# Nanobody mutations against a Runella DUF86 domain-containing protein

The target was a DUF86 domain-containing protein from Runella.

Target sequence: MKSDLLYLEHIQGCLLTIIEYTEEVSLEQFMQQRMIQDACIRQFEVMGEATKRVSMELREKYPSIKWKQMAGFRDRLIHDYLNVDLDLVWNASKYTSISLLIEIEEVLRVEINNEQTN

Starting nanobody, numbered sequentially along the chain: DVQLVESGGGLVQAGGSLRVSCAASGRTFRILVTGWFRQAPGKEREFVAAIKRVTGVTYYADSVKGRFTISRDSAKNTVYLQMNSLKPEDTAVYYCAALTNQSAKDPENERNYDYWGQGTQVTVSS

A model of the two together, with the target as the first chain:
Amino acid sequence: MKSDLLYLEHIQGCLLTIIEYTEEVSLEQFMQQRMIQDACIRQFEVMGEATKRVSMELREKYPSIKWKQMAGFRDRLIHDYLNVDLDLVWNASKYTSISLLIEIEEVLRVEINNEQTN
Amino acid sequence: DVQLVESGGGLVQAGGSLRVSCAASGRTFRILVTGWFRQAPGKEREFVAAIKRVTGVTYYADSVKGRFTISRDSAKNTVYLQMNSLKPEDTAVYYCAALTNQSAKDPENERNYDYWGQGTQVTVSS
Repeated sequence: MKSDLLYLEHIQGCLLTIIEYTEEVSLEQFMQQRMIQDACIRQFEVMGEATKRVSMELREKYPSIKWKQMAGFRDRLIHDYLNVDLDLVWNASKYTSISLLIEIEEVLRVEINNEQTN
Repeated sequence: DVQLVESGGGLVQAGGSLRVSCAASGRTFRILVTGWFRQAPGKEREFVAAIKRVTGVTYYADSVKGRFTISRDSAKNTVYLQMNSLKPEDTAVYYCAALTNQSAKDPENERNYDYWGQGTQVTVSS
């Protein structure tokens, strides 16, 4: 559980970074700026790696969280080596990241501040 | 675009107490860690205390452990530093800082903080 909190905080940091990268960025600007696109994809990759290291015990405590989808999130954004689904990257970066952050911060709050760990 | 404003500084006698506050505004959900640093005249800025926004985990410099308490009021987006048993060597400008984009980084390292307040003077007289 101690290392689980570390990986959850890594996920939190990735999601906050993605939200910052797309803050005040329109869809049109996002589609024009390769650097932002690549930066967001990288953060989803780091998030996926951190998610793979969260214990099965903790994942079983929170079955409503889409752990498998988070772990493979980069692969869902990139159809194959040469094709990036930029509309999906945009939606994930702008909207999905916020919903995931809410879920991850609730897990962090429960696991550290709860007198009983599930 | 997070803004931080410190308040509560002042003059206090040695052995006394003082509470300083750090009010955050703007996009406060981005704050991972709020820290307090201090700088005495002619010295480098040094870490005092920090608190994680979500978990409430706290960190203290050895020089203040047992005397200072960092706390938060999430409803007011405010972090407090309660300073008890004050010594003349605690005299400094106290800065509030926010770490927003540096997950899993050392909260004691000032280079990890990307937003800073203007500072509030704390003077402890003998």

All structures and binding effects described here were inferred by computation, and none was measured.

## 1. V57S and N101S

This mutant came out behind the starting sequence in the prediction and could not be placed reliably on the target. Binder V57, in CDR2, had packed against target I112, whereas N101, in CDR3, had no stable contact. A small polar serine may have been a poor partner for isoleucine, but the mutations were not separated.

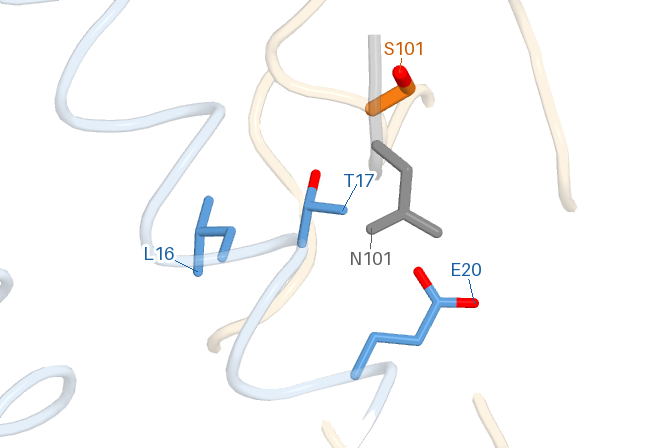
N101S overlaid on the parent pose near target L16, T17 and E20, with the old side chain gray, the new one orange and target residues blue. These views use one predicted model apiece and draw its polar contacts as dashes; the text goes by what most predictions agree on, which may be fewer bonds.

## 2. R27Y and T55M

The modelled interface deteriorated, and the binder's position became uncertain. In CDR1, R27 had formed a salt bridge with target E23, which neutral tyrosine cannot do. In CDR2, T55 had rested on target L108 and I112, where a longer methionine might not fit. Either could have been responsible.

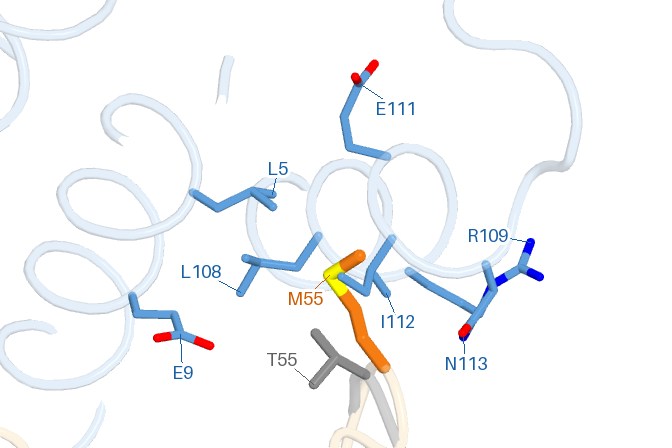
T55M overlaid on the parent pose near target L108 and I112.

## 3. T55K

T55K alone also fell behind in the prediction, with no dependable pose. Lysine replaced a compact, branched side chain with a long, charged one beside hydrophobic target L108 and I112. That patch probably suited something short and uncharged.

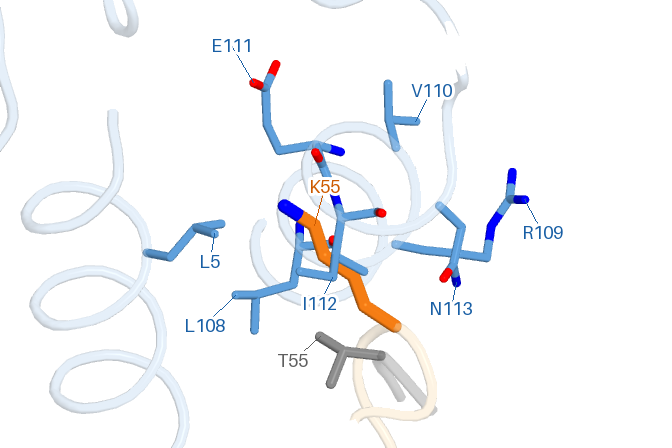
T55K overlaid on the parent pose beside target L108, R109 and I112.

## 4. R53K and V57I

With these conservative CDR2 mutations, the modelled interface deteriorated and no convincing complex emerged. Binder R53 had made a salt bridge with target E105, and V57 had packed on target I112. Charge and hydrophobicity were preserved, suggesting that shape mattered at one or both sites. The starting sequence remained the parent.

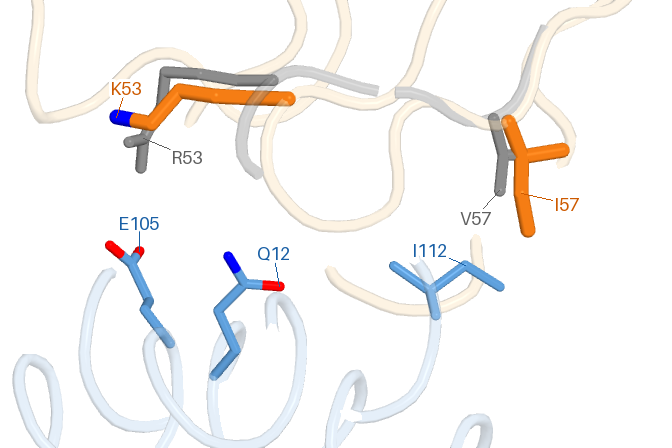
R53K and V57I overlaid on the parent pose with target Q12, E105 and I112.

## 5. F29Y and A104L

The pair came out ahead in the prediction and became the parent sequence. In CDR1, F29 had lain against target L16 and I19. Tyrosine kept the L16 contact, gave up I19 and added a hydrogen bond to target E23, a good use of a ring with a polar tip where a hydrophobic helix face meets an acidic loop. In CDR3, L104 packed on target L6 and H10, which alanine had only grazed. The gain could not be assigned to either mutation yet.

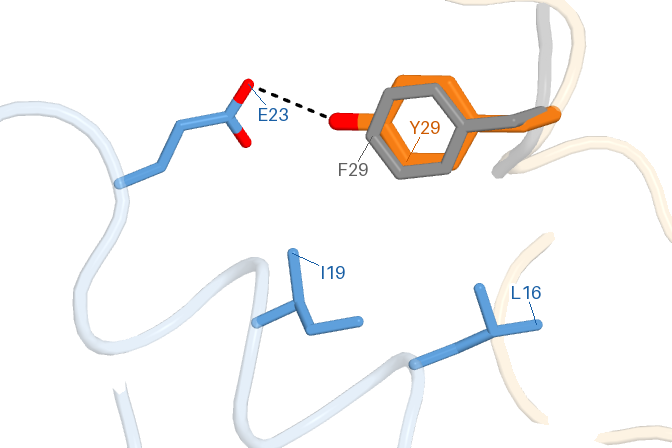
F29Y with target L16, I19 and E23.

## 6. R30L

The modelled interface deteriorated sharply with R30L, leaving no trustworthy pose. This CDR1 arginine had both packed against target E20 and formed a salt bridge with it. Leucine offered a nonpolar surface but nothing for the carboxylate, so the charge pairing was probably important.

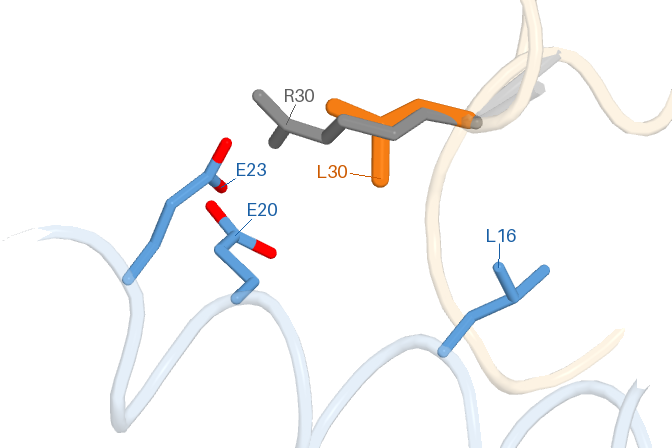
R30L overlaid on the parent pose near target L16, E20 and E23.

## 7. L32V and S103A

Here the modelled interface improved, and both mutations were carried forward. In CDR1, the shorter V32 only brushed target Q12 and L16, where leucine had packed. In CDR3, A103 still lay against target E9 but lacked serine's hydrogen bond to its backbone. Meanwhile, binder Y29 gained contact with target I19. Trimming side chains may have let the loops settle better, though the local contacts alone did not explain the gain.

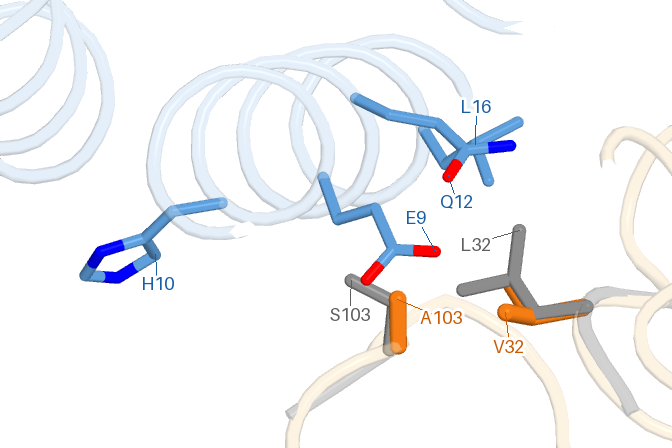
S103A and L32V with target E9, H10, Q12 and L16.

## 8. L104A

Restoring alanine put the mutant ahead in the prediction, making it the new parent sequence. Leucine's packing on target L6 and H10 gave way to glancing contacts with L6, E9 and H10. Why less contact helped was unclear. Leucine was evidently dispensable in this background, which hinted that F29Y had driven the gain in mutant 5.

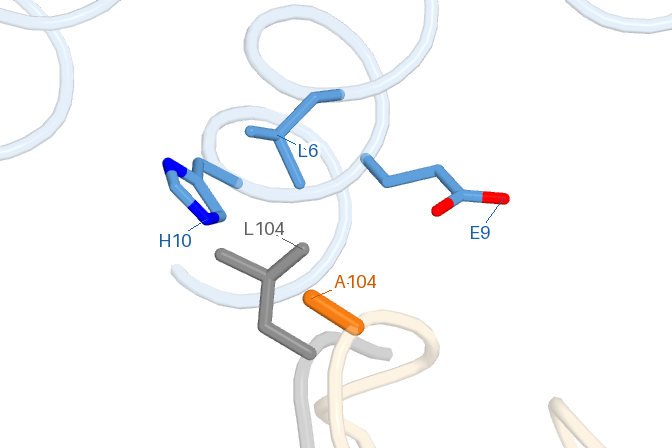
L104A beside target L6, E9 and H10.

## 9. R27I and N101L

This mutant finished far behind in the prediction. In the parent, R27 formed salt bridges with target E23 and E24, while N101 now packed on target L16 and hydrogen-bonded to E20. Binder I27 scarcely reached E23, and binder L101 merely skimmed target G13, T17 and E20. Y29 also lost its hydrogen bond to E23. Both mutations put hydrocarbon where polar groups had served acidic partners, a plausible shared cause.

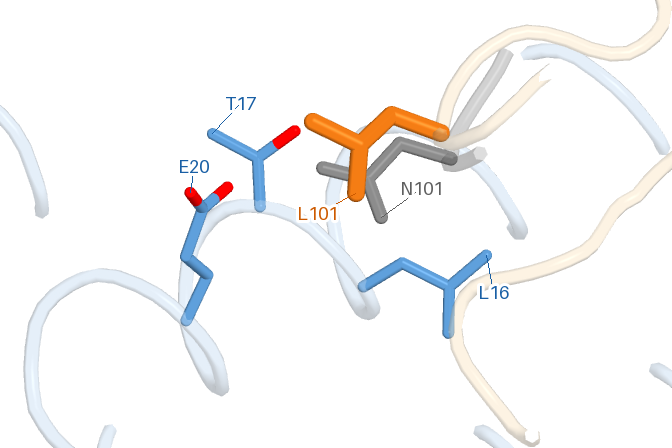
N101L near target L16, T17 and E20.

## 10. Y29F and K52R

A large deterioration of the modelled interface followed, with no well-defined pose. Phenylalanine removed the hydroxyl available for binder Y29's hydrogen bond to target E23. In CDR2, K52 had made a salt bridge with target E9, and arginine kept the charge on a bulkier group. Their separate effects were unknown.

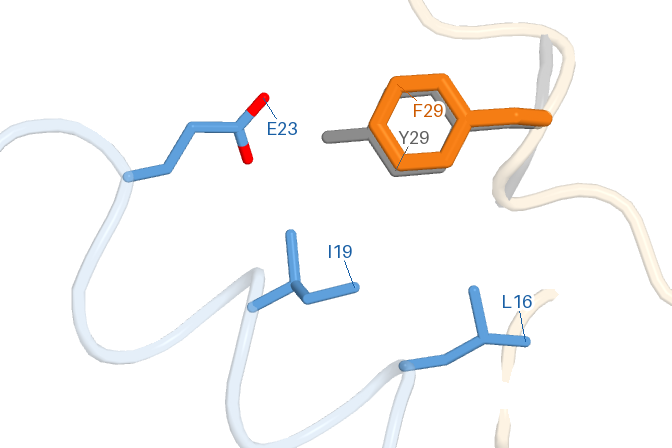
Y29F overlaid on the parent pose with target L16, I19 and E23.

## 11. Y29T and A104R

These mutations left the binder well behind in the prediction and without a reliable placement. Threonine was probably too short to cover target L16 and I19 and reach E23 as tyrosine had. Arginine introduced a long, charged chain where A104 had lightly touched target L6, E9 and H10. Any attraction to E9 did not rescue the pair.

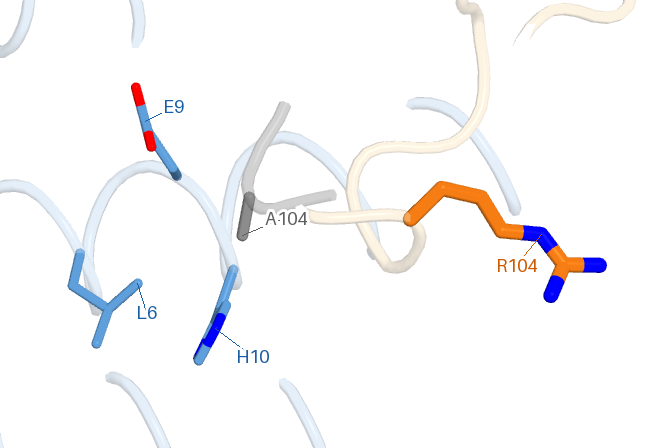
A104R overlaid on the parent pose near target L6, E9 and H10.

## 12. R27H and N101V

The modelled interface deteriorated markedly, and the docking was uncertain. Histidine, shorter and mostly neutral, was an unlikely substitute for binder R27's salt bridges with target E23 and E24. Valine lacked the amide with which N101 could hydrogen-bond to target E20. As in mutant 9, the two positions changed together.

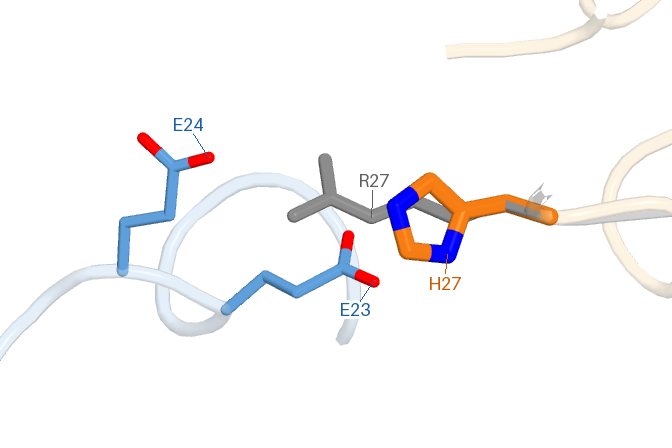
R27H overlaid on the parent pose beside target E23 and E24.

## 13. R27P and V54N

The prediction put this pair far behind, with no credible pose. Proline removed the charge facing target E23 and E24 and would constrain the CDR1 backbone. In CDR2, V54 had packed on target E105 and R109, presumably along their aliphatic stems, a role less suited to polar asparagine. Both changes may have contributed.

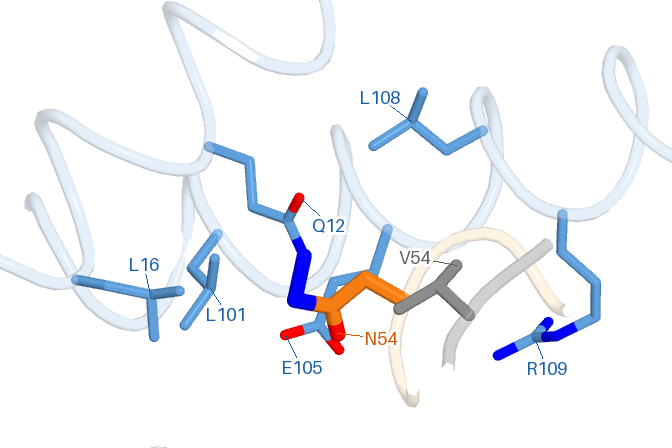
V54N near target E105, L108 and R109.

## 14. V57M and A104Y

The modelled interface improved, and this mutant became the parent sequence. Methionine preserved the hydrophobic contact between binder position 57 and target I112. Y104 packed on target E9 and H10, which alanine had only brushed. A flat ring may have fitted that helix surface better than branched leucine had, although M57 could also have supplied the gain.

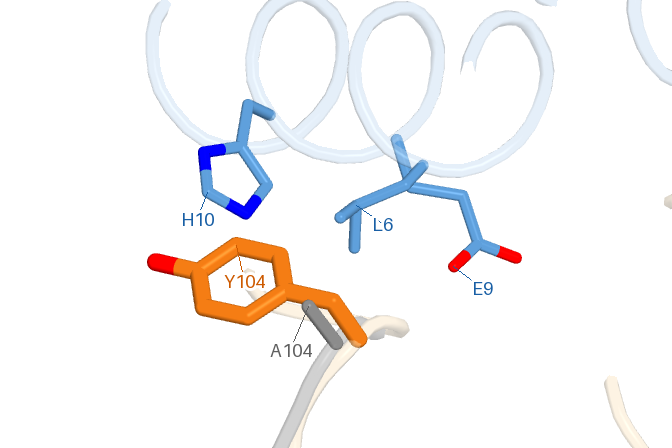
A104Y with target L6, E9 and H10.

## 15. A103N

A103N came out far behind in the prediction, and its orientation on the target was unresolved. Alanine's methyl group had sat against target E9. The larger, polar asparagine probably crowded that close approach of CDR3 to the helix.

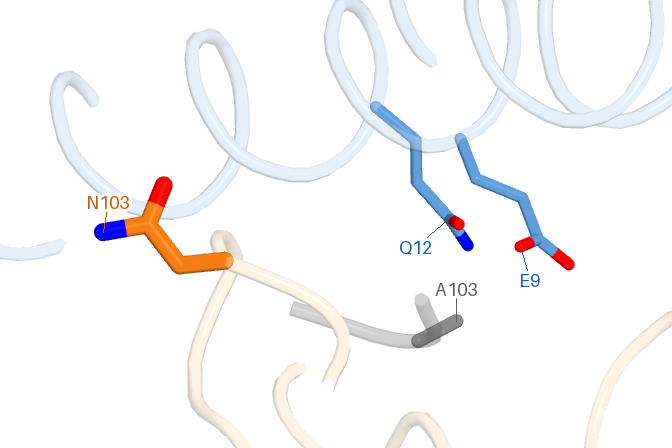
A103N overlaid on the parent pose near target E9 and Q12.

## 16. V54P

With proline here, the modelled interface deteriorated greatly and the binder shifted. Valine had packed on target E105 and R109, but P54 made only a faint contact with target L16. In CDR1, R27 lost its salt bridge to target E24, and Y29 came off L16. Proline may have reshaped CDR2 enough to disturb the whole interface.

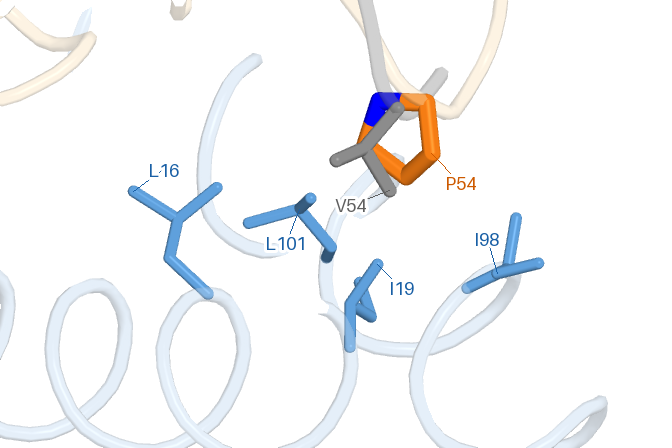
V54P near target L16, I19, I98 and L101, with the parent overlaid on the new pose.

## 17. A103G

Glycine left the mutant a long way behind in the prediction. Packing on target E9 dwindled to light contacts with E9 and H10. Binder Y29 and N101 both lost target L16, and N101 lost a hydrogen bond to target T17. Alanine's methyl probably filled a small space while keeping CDR3 less flexible.

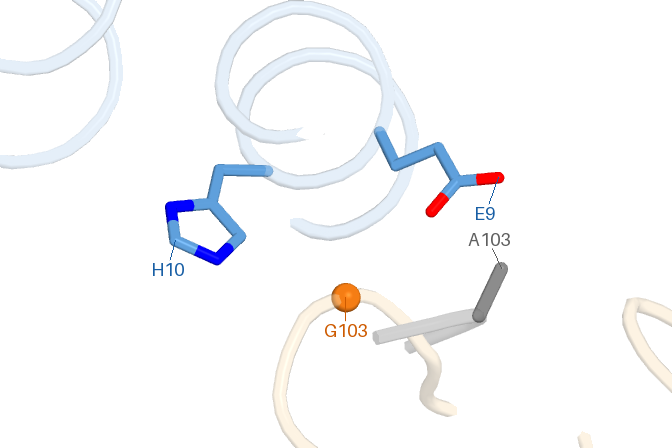
A103G near target E9 and H10, with the parent overlaid on the new pose.

## 18. R53K

On its own, R53K made the modelled interface deteriorate steeply. The salt bridge to target E105 disappeared, lysine found no stable partner, and neighboring V54 lost its packing on target R109. Arginine's reach and broad guanidinium group seemed to matter beyond its charge, which may also have accounted for mutant 4.

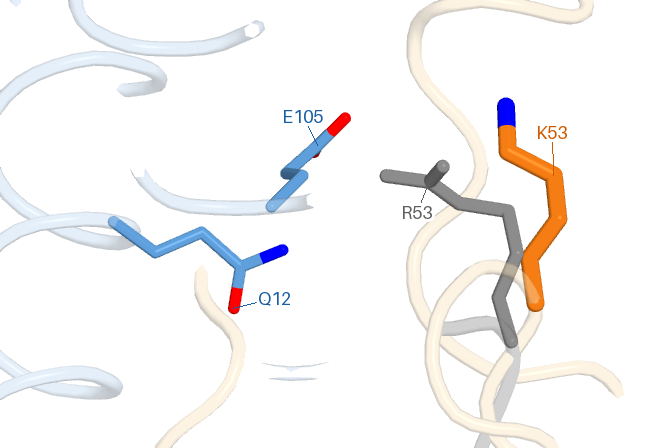
R53K with target Q12 and E105.

## The final design and the target's preferences

Mutant 14 was the best overall, far ahead of the start in the prediction and with a confidently modelled interface. It carried F29Y, L32V, V57M, S103A and A104Y.

Final sequence: DVQLVESGGGLVQAGGSLRVSCAASGRTYRIVVTGWFRQAPGKEREFVAAIKRVTGMTYYADSVKGRFTISRDSAKNTVYLQMNSLKPEDTAVYYCAALTNQAYKDPENERNYDYWGQGTQVTVSS

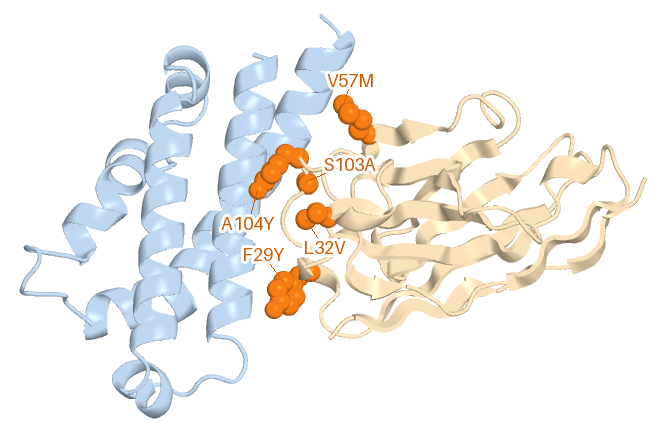
The final complex, with the target pale blue, the binder pale orange and side chains that differ from the start as orange spheres.

The predictions favored positive side chains opposite the target's glutamates: binder R27 at E23 and E24, R30 at E20, K52 at E9 and R53 at E105. Single mutations supported R30 and R53 directly, while R27 and K52 were changed only in pairs.

Around target L16, they favored residues combining packing with hydrogen bonding. Binder Y29 covered L16 and I19 and bonded to E23, while N101 touched L16 and bonded to T17 and E20. In CDR2, they favored uncharged packing, with V54 on target E105 and R109, compact T55 on L108 and I112, and hydrophobic M57 on I112. Beside target E9, alanine did best at binder position 103, with Y104 lying on E9 and H10.

They disfavored hydrophobic replacements for the glutamates' partners, lysine at binder positions 53 or 55, proline at 54, and either glycine or asparagine at 103. Extra contact alone did not guarantee better predicted binding, as leucine at 104 showed.